# Designing an antibody against a plant U-box domain

The target is the U-box domain of putative U-box domain-containing protein 46 from Arabidopsis thaliana.

Target sequence: EVPKEFICTLSNTIMIEPVIIASGQTYEKRYITEWLKHERTCPKTKQVLSHRLWIPNHLISDLITQWCLVNKYD

Starting antibody Fv, numbered sequentially along each chain: VH: QVQLQQSGAELAKPGASVNLSCKASGYTFTDHSMHWVKQRPGQGLEWIGYIDPEDGETSYNQQFKDKATLTADKSSSTAYMQLSRLTYEDSSVYYCARPHFSLPEFVFYMDVWGTGTTVTVSS VL: DVLMTQIPLSLPVSLGDQASISCRSSQNLLDYGGSNFVEWYLQKPGQSPKLLIYKASNRFSGVPDRFSGSGSGTDFTLKISRVEAEDLGVYYCFQSHGRTLTFGSGTKLEIK

The predicted pose of the binder on its target:
Amino acid sequence: EVPKEFICTLSNTIMIEPVIIASGQTYEKRYITEWLKHERTCPKTKQVLSHRLWIPNHLISDLITQWCLVNKYD
Amino acid sequence: QVQLQQSGAELAKPGASVNLSCKASGYTFTDHSMHWVKQRPGQGLEWIGYIDPEDGETSYNQQFKDKATLTADKSSSTAYMQLSRLTYEDSSVYYCARPHFSLPEFVFYMDVWGTGTTVTVSS
Amino acid sequence: DVLMTQIPLSLPVSLGDQASISCRSSQNLLDYGGSNFVEWYLQKPGQSPKLLIYKASNRFSGVPDRFSGSGSGTDFTLKISRVEAEDLGVYYCFQSHGRTLTFGSGTKLEIK
């Protein structure tokens, strides 16, 4: 069973490039960056963001990689 | 009207480099990422990568990481792709494409495609 | 990378025929919300690709209802109930769940 924390709430897929945005929420980079070009709100929390920047979520990325390796998941 | 106008055909020798351009009009250039796609003669479509024209951030198909370099010029609303160390297998039509993304119903697809640029690698 | 395999590669038809195009993915494309994130594009001769179907079964705006998509997981089908001349061209399935966005190999719909 894949941990919920590894699933992007936008795409409902296991994240490949997880990134953190100003709300502290983590999303798949490909999709959240497109959202932030037009919107200033966090998709999950609905709150207005202080900025539109993102940074890589290396912790989640490493955990996903480790989980996939242990469980033989592609 | 939204349009992606690509540069004209390129003829190059093996080992050379070419620069392809994709000029956007009819929308705000920095509001969408720009994707690039390769189509070899008689074969299907291959995704190369994308660039975010706002900050220059890129993501590449690993197969093209050492082949293609994506850049964008905000002032001219133009995305560029440089193909380096050309081989005969790089002979193709290359498209730029703009994605559409929306919520709350998650949707992602290429809604506007460029006119295509034919690159021919020949000795 | 997710491999998208289409069958057949060439599909000769007469106008008015039904057509069925199959796409198989190397990985499960059913997301954890129950949607299959697969698109179908048509590339007519001399033109750029155009979207027909998104999320496996939803017709894009303006696409005639003779086009339908179905399938789940790894097996997806595009059907055309009554082929018209404007339907000729190459059909591609597409996925964007993976790190690399991939298109199917293409199915050329052609006369006879």

All structures and mutation effects here come from computational prediction, not from measurement.

## Step 1

Problem: Heavy Phe106 rests against target Leu10, Ser11 and Tyr31. What follows from mutating phenylalanine 106 to leucine?

Solution: The modelled interaction gets weaker, so the starting design remains the template, the best design so far. Leucine misses target Leu10, and heavy Phe101 and Phe108 also lose contacts. The smaller side chain probably supports this hydrophobic cluster less well.

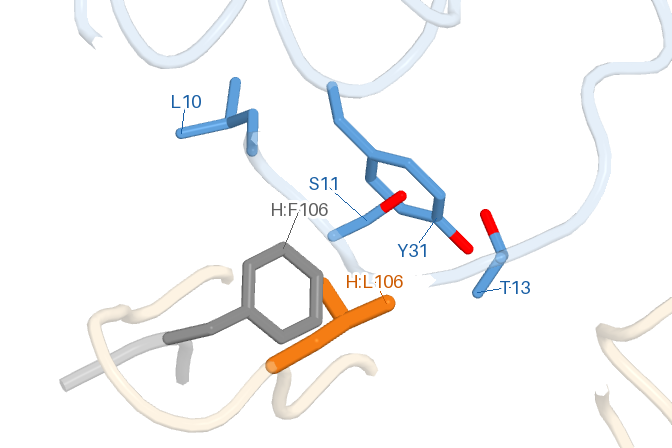
Heavy phenylalanine 106 (gray) to leucine (orange), with target Leu10, Ser11, Thr13 and Tyr31 (blue). These views use one predicted model apiece and draw its polar contacts as dashes; some don't hold up in repeat predictions, and the text doesn't count them.

## Step 2

Problem: Heavy Asp55 grazes target Trp54, heavy Leu103 touches target Leu10, Trp35 and Pro43, and light Gly98 makes a backbone hydrogen bond to target Arg30. What happens with heavy aspartate 55 to proline, heavy leucine 103 to valine and light glycine 98 to serine?

Solution: The combination is predicted to weaken binding and is dropped. No reliable binding geometry emerges, so contacts cannot explain why.

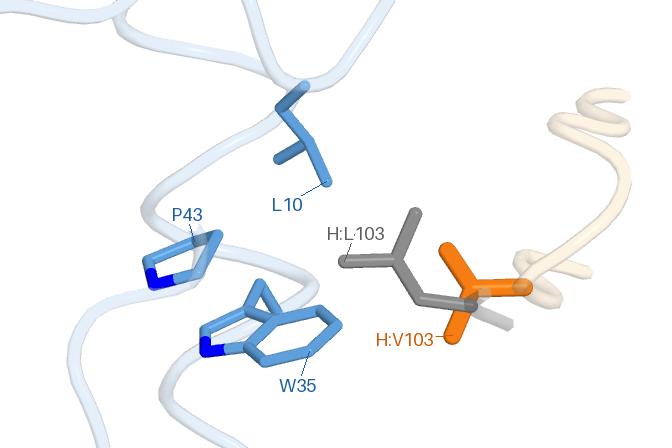
Heavy leucine 103 to valine, with target Leu10, Trp35 and Pro43.

## Step 3

Problem: The heavy chain takes tyrosine 50 to tryptophan, phenylalanine 101 to tryptophan and phenylalanine 108 to glutamate. The tyrosine brushes target Lys29 and Arg30; both phenylalanines touch target Tyr31, and heavy Phe101 also meets target Glu34 and Trp35. How does this design fare?

Solution: It badly underperforms the template in silico and cannot be placed with confidence. A charge in the aromatic cluster or crowding by larger rings could be responsible.

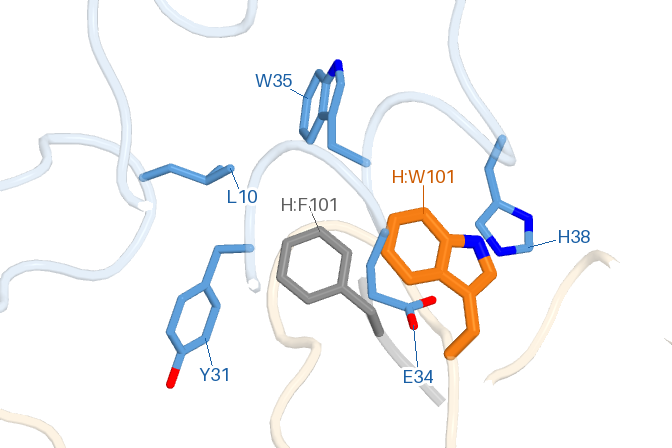
Heavy phenylalanine 101 to tryptophan, with target Tyr31, Glu34 and Trp35.

## Step 4

Problem: Heavy Tyr50 skims target Lys29 and Arg30, heavy Pro53 skims target Lys37, and heavy Phe108 leans on target Tyr31. What comes of tyrosine 50 to aspartate, proline 53 to tyrosine and phenylalanine 108 to valine?

Solution: The set is expected to reduce affinity and is discarded. Aspartate forms a salt bridge with target Arg30, valine touches target Arg30 and Tyr31, and tyrosine finds no stable partner. Heavy Phe101, Leu103 and Phe106 each lose a contact, which may outweigh those gained.

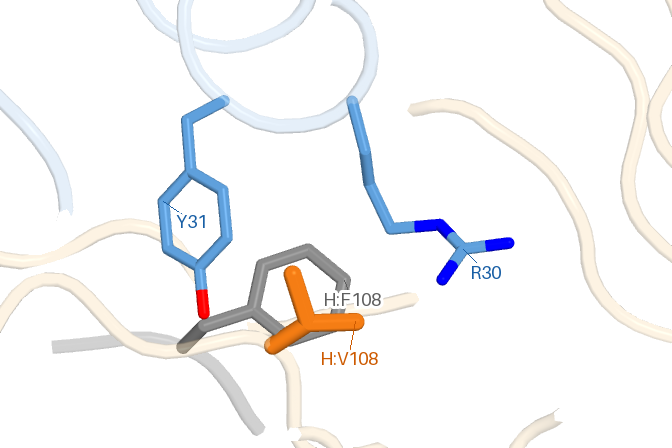
Heavy phenylalanine 108 to valine, with target Arg30 and Tyr31.

## Step 5

Problem: Heavy Ser33 hydrogen-bonds to target Glu34, heavy Phe106 covers target Leu10, Ser11 and Tyr31, and light Gly33 just reaches target Asn12. What do heavy serine 33 to asparagine, heavy phenylalanine 106 to isoleucine and light glycine 33 to aspartate do?

Solution: Together they are predicted to be severely damaging, so the template stands. The modelled complex is too uncertain to reveal a cause.

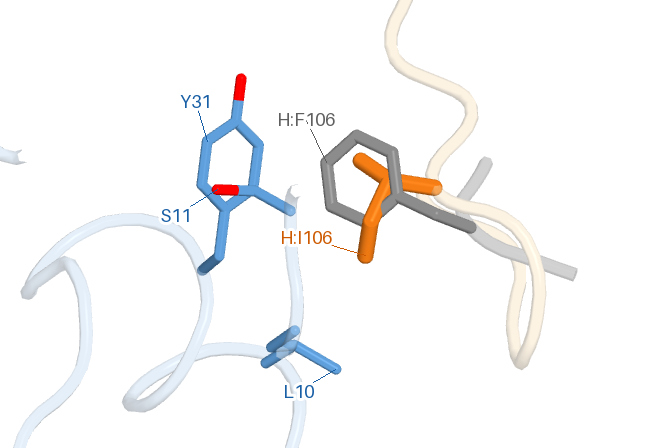
Heavy phenylalanine 106 to isoleucine, with target Leu10, Ser11 and Tyr31.

## Step 6

Problem: Heavy Phe108, in CDR-H3, contacts target Tyr31. What is the effect of phenylalanine 108 to serine alone?

Solution: The modelled interaction gets much weaker, and phenylalanine stays. With no dependable pose, new contacts are unknown, but a small polar group probably cannot replace the ring's broad packing surface.

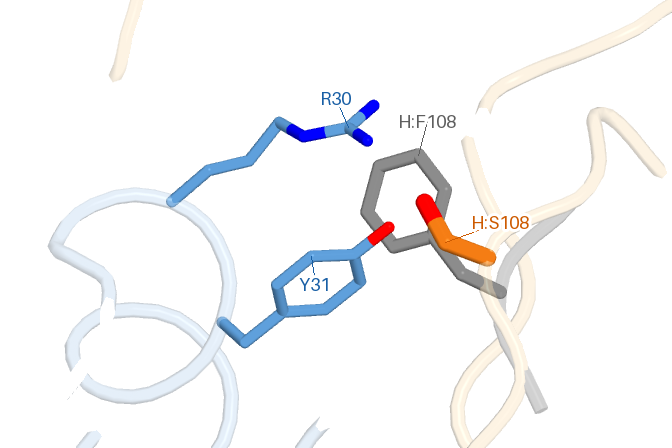
Heavy phenylalanine 108 to serine, with target Arg30 and Tyr31.

## Step 7

Problem: In the same loop, heavy Leu103 lies against target Leu10, Trp35 and Pro43. What about leucine 103 to serine?

Solution: The mutation is predicted to be tolerated, with no clear gain, so the template is unchanged. Serine retains only target Trp35, and heavy Phe101 leaves target Tyr31. The leucine's bulk appears dispensable: touching several residues need not make a side chain important.

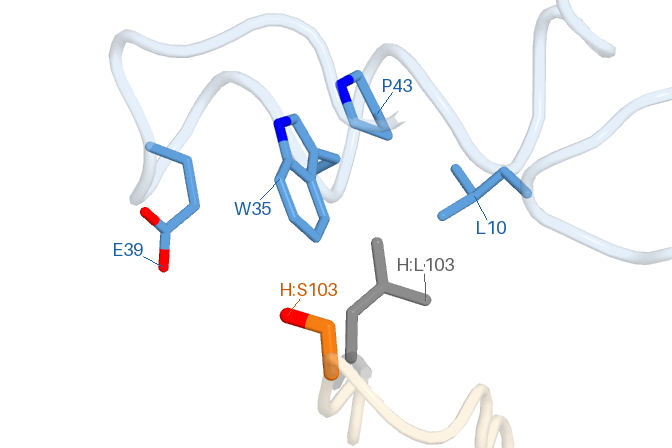
Heavy leucine 103 to serine, with target Leu10, Trp35, Glu39 and Pro43.

## Step 8

Problem: Light Tyr32 nestles among target Val2, Ile7, Asn12 and Ile14, hydrogen-bonding to target Asn12 and Tyr73. The light Gly98 backbone bonds to target Arg30, and heavy Pro99 grazes target Glu34. What follows from heavy proline 99 to arginine, light tyrosine 32 to glycine and light glycine 98 to tyrosine?

Solution: They are expected to reduce affinity sharply and are rejected. No trustworthy pose results. Removing the ring from its hydrophobic patch is a plausible cause, though not isolated here.

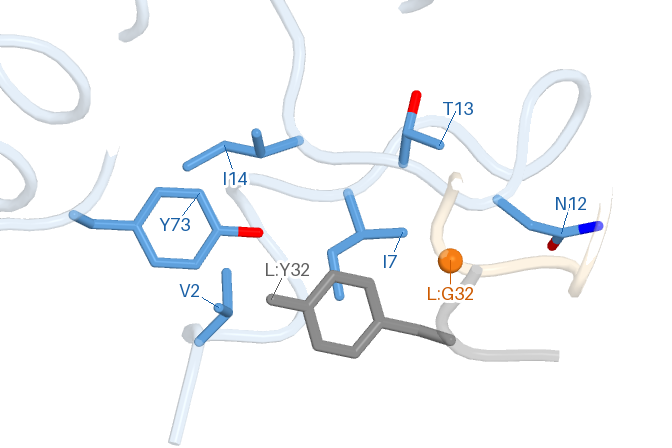
Light tyrosine 32 to glycine, with target Val2, Ile7, Asn12 and Ile14.

## Step 9

Problem: Heavy Tyr50 brushes target Lys29 and Arg30, heavy Phe106 meets target Leu10, Ser11 and Tyr31, light Phe37 has no lasting contact, and light His97 touches target Thr13. How do heavy tyrosine 50 to arginine, heavy phenylalanine 106 to leucine, light phenylalanine 37 to lysine and light histidine 97 to arginine fare?

Solution: The design outperforms the template in silico and replaces it. Light Lys37 hydrogen-bonds to target Tyr31 and the target Ser11 backbone, and joins light Arg97 against target Thr13. Heavy Leu106 touches only target Leu10, while heavy Arg50 approaches the similarly charged target Lys29. The lysine's new bonds may offset these apparent costs, but no single mutation can be credited.

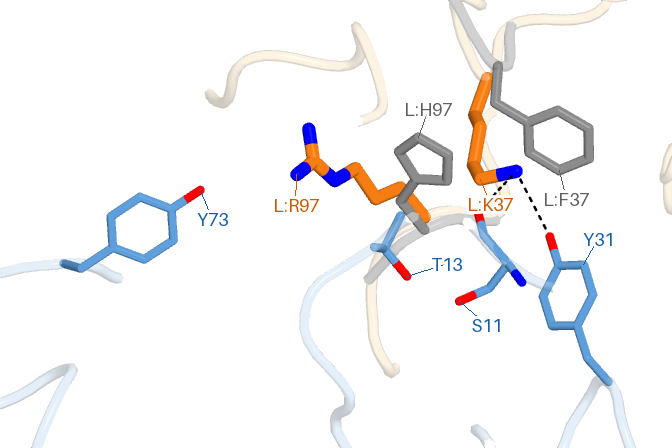
Light histidine 97 to arginine and phenylalanine 37 to lysine, with target Ser11, Thr13 and Tyr31.

## Step 10

Problem: Heavy Phe101 now contacts target Tyr31 and Glu34, heavy Leu106 meets target Leu10, light Gly33 skims target Asn12, and light Arg99 engages target Ile16 and Arg30. What results from heavy phenylalanine 101 to arginine, heavy leucine 106 to valine, light glycine 33 to glutamine and light arginine 99 to tryptophan?

Solution: Binding is predicted to weaken greatly, and none is kept. The antibody's placement is unreliable, leaving the cause unresolved.

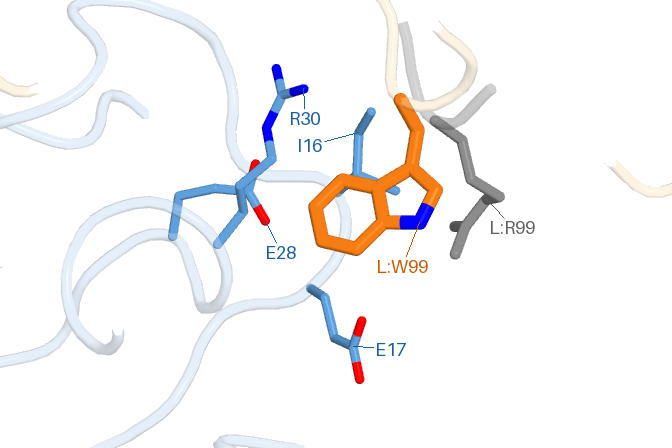
Light arginine 99 to tryptophan, with target Ile16, Glu17, Glu28 and Arg30.

## Step 11

Problem: Heavy Pro99 makes glancing contact with target Glu34. What does proline 99 to glutamate do?

Solution: It underperforms in silico, so the template holds. The new carboxylate sits near target Glu34 and probably repels it. Hydrogen bonds from heavy Asp31 to target His38 and heavy Ser33 to target Glu34 also disappear.

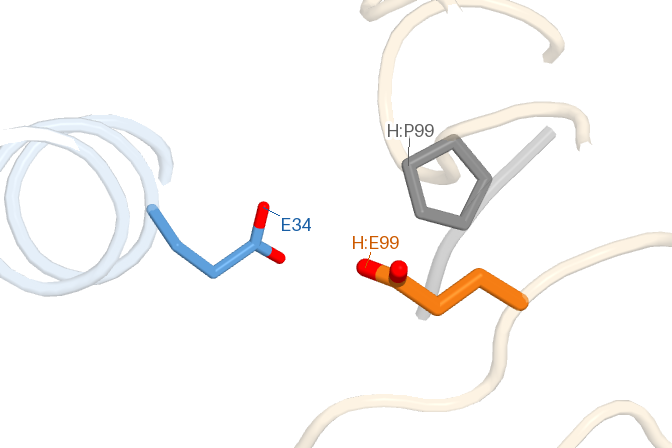
Heavy proline 99 to glutamate, with target Glu34.

## Step 12

Problem: Heavy proline 99 to glutamate, beside target Glu34, now comes with heavy serine 102 to aspartate and light leucine 30 to glutamine, both at positions without stable target contact. What is the result?

Solution: The trio is predicted to strengthen binding and enters the template. Heavy Glu99 still neighbors target Glu34 but now forms a salt bridge with target Arg30. The other two residues remain without a steady partner. Since glutamate alone underperforms, one or both probably act indirectly, perhaps by adjusting the loops.

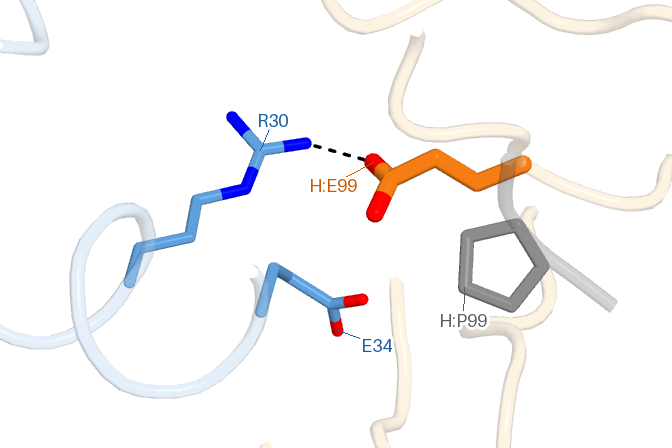
Heavy proline 99 to glutamate, with target Arg30 and Glu34.

## Step 13

Problem: Heavy Ser33 grazes target Glu34, heavy Arg50 lies against target Arg30, light Asp31 touches target Asn12, and light Arg97 now only brushes target Thr13. What happens with heavy serine 33 to tyrosine, heavy arginine 50 to tyrosine, light aspartate 31 to serine and light arginine 97 to leucine?

Solution: The modelled interaction gets far weaker, and the set is dropped. Both tyrosines meet target Arg30, and the light positions keep their contacts. However, target Lys37 loses its hydrogen bond with heavy Thr30 and salt bridge with heavy Asp52, suggesting that the rings displace this edge of the interface.

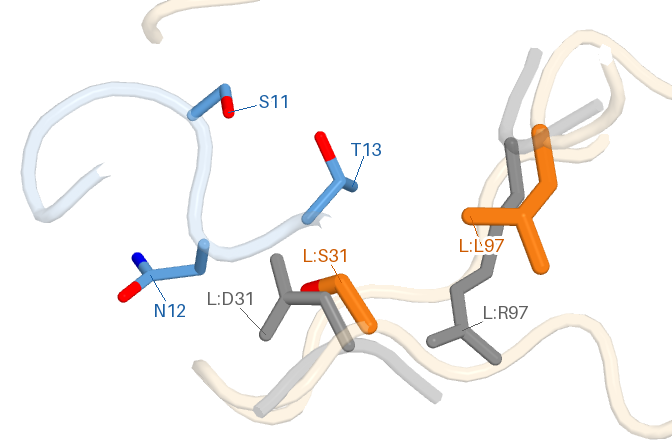
Light aspartate 31 to serine and arginine 97 to leucine, with target Ser11, Asn12 and Thr13.

## Step 14

Problem: Light Ser96, in CDR-L3, has no persistent target contact in this template. What comes of serine 96 to glutamate?

Solution: This mutation is expected to enhance affinity and is carried forward. Glutamate forms a salt bridge with target Arg30, the likely source of the gain. Light Lys37 trades its hydrogen bond to target Tyr31 for packing, and light Arg97 settles against target Thr13.

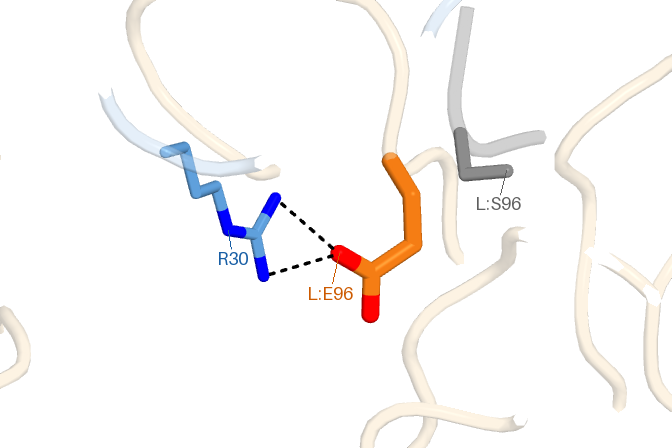
Light serine 96 to glutamate, with target Arg30.

## Step 15

Problem: Heavy Phe108 now spans target Arg30, Tyr31 and Glu34. How does phenylalanine 108 to arginine fare?

Solution: It is predicted to be highly damaging and is rejected. Arginine still touches target Arg30 and Tyr31, but puts a positive charge beside the former, whose salt bridge with light Glu96 breaks. Together with step 6, this suggests a need for uncharged bulk.

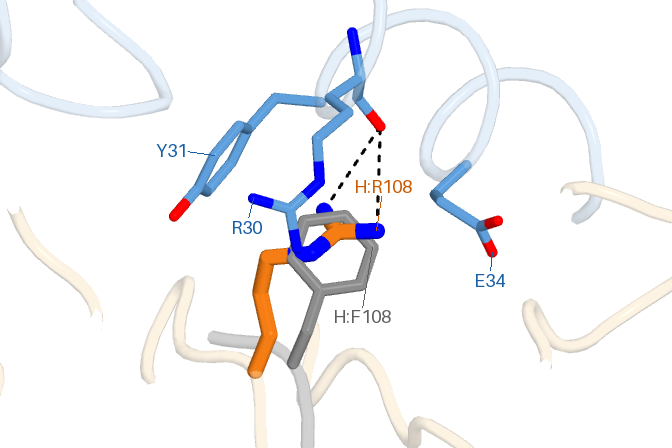
Heavy phenylalanine 108 to arginine, with target Arg30, Tyr31 and Glu34.

## Step 16

Problem: Light Thr100 has no consistent partner on the target. What does threonine 100 to arginine do?

Solution: Predicted binding is essentially unchanged, and the template stays. Arginine finds no partner either, probably because the position lies outside the interface.

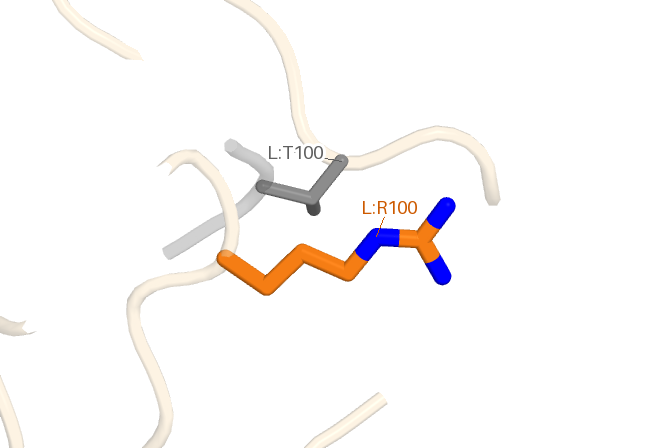
Light threonine 100 to arginine, with no target residue near enough to draw.

## Step 17

Problem: Heavy Asp31 skims target Glu34 and Lys37, heavy Phe101 contacts target Tyr31 and Glu34, and light Tyr32 covers target Val2, Ile7, Asn12 and Thr13. What follows from heavy aspartate 31 to glutamate, heavy phenylalanine 101 to leucine and light tyrosine 32 to phenylalanine?

Solution: The design underperforms in silico and is set aside. Glutamate reaches target His38, and light Phe32 preserves the tyrosine's contacts while adding target Ile14. Heavy Leu101 keeps target Glu34 but loses target Tyr31. That loss may contribute, although it is tolerated in step 7, so the cause remains uncertain.

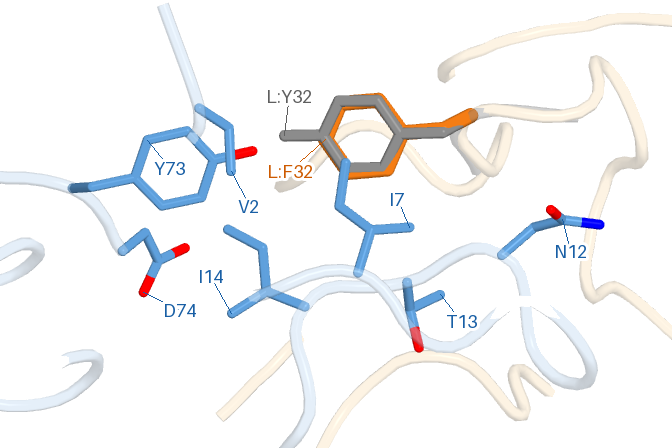
Light tyrosine 32 to phenylalanine, with target Val2, Ile7, Asn12, Thr13 and Ile14.

## Step 18

Problem: Heavy Arg50 touches target Arg30, heavy Leu106 meets target Leu10 and Trp35, light Lys37 engages target Ser11 and Tyr31, and light Arg99 rests on target Ile16. What results from heavy arginine 50 to isoleucine, heavy leucine 106 to phenylalanine, light lysine 37 to arginine and light arginine 99 to asparagine?

Solution: Affinity is expected to fall steeply, so the template is retained. Isoleucine scarcely reaches target Arg30, while the other three positions keep their partners. Light Glu96 loses its salt bridge to target Arg30, as in step 15, which may explain part of the decline.

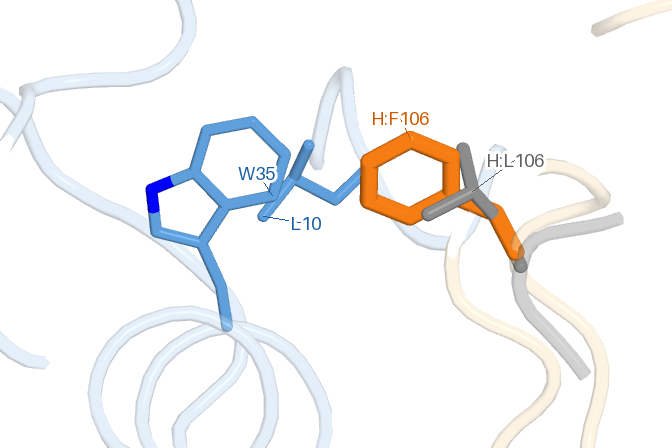
Heavy leucine 106 to phenylalanine, with target Leu10 and Trp35.

## The final design

The best design is the template from step 14, which far outperforms the start in silico. It carries heavy Arg50, Glu99, Asp102 and Leu106 with light Gln30, Lys37, Glu96 and Arg97, and its interface is confidently predicted.

Final sequence: VH: QVQLQQSGAELAKPGASVNLSCKASGYTFTDHSMHWVKQRPGQGLEWIGRIDPEDGETSYNQQFKDKATLTADKSSSTAYMQLSRLTYEDSSVYYCAREHFDLPELVFYMDVWGTGTTVTVSS VL: DVLMTQIPLSLPVSLGDQASISCRSSQNLQDYGGSNKVEWYLQKPGQSPKLLIYKASNRFSGVPDRFSGSGSGTDFTLKISRVEAEDLGVYYCFQERGRTLTFGSGTKLEIK

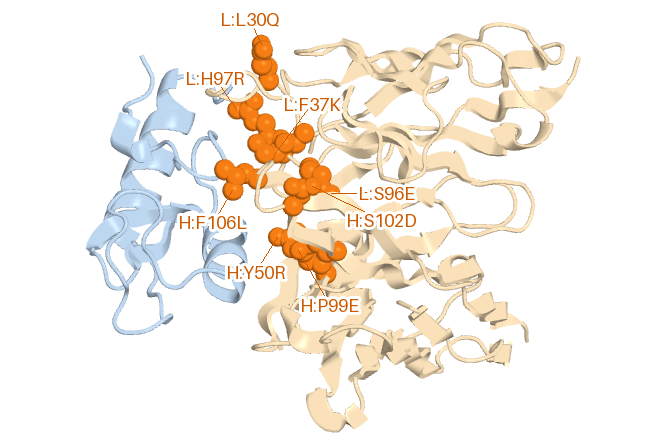
The final complex, with the target pale blue, the binder pale orange and side chains that differ from the start as orange spheres.

## What this target wants

The predictions favor acidic partners for target Arg30: glutamate at light 96 and, given its accompanying mutations, at heavy 99. They also favor aromatic packing around target Tyr31, most clearly from heavy Phe108, with less direct evidence for heavy Phe101. Heavy Leu106 covers target Leu10 and Trp35, while heavy 103 tolerates serine in the starting design.

Around this core, the favored design places a ring at light 32 against target Val2 and Ile7, a hydrogen-bond donor at light 37 toward target Ser11, and acids at heavy 52 and 57 opposite target Lys37 and Lys29, though none is tested alone.

The predictions disfavor small polar or charged residues at heavy 108, an acid beside target Glu34 without a compensating salt bridge, and combinations that break the salt bridges to target Arg30 or Lys37.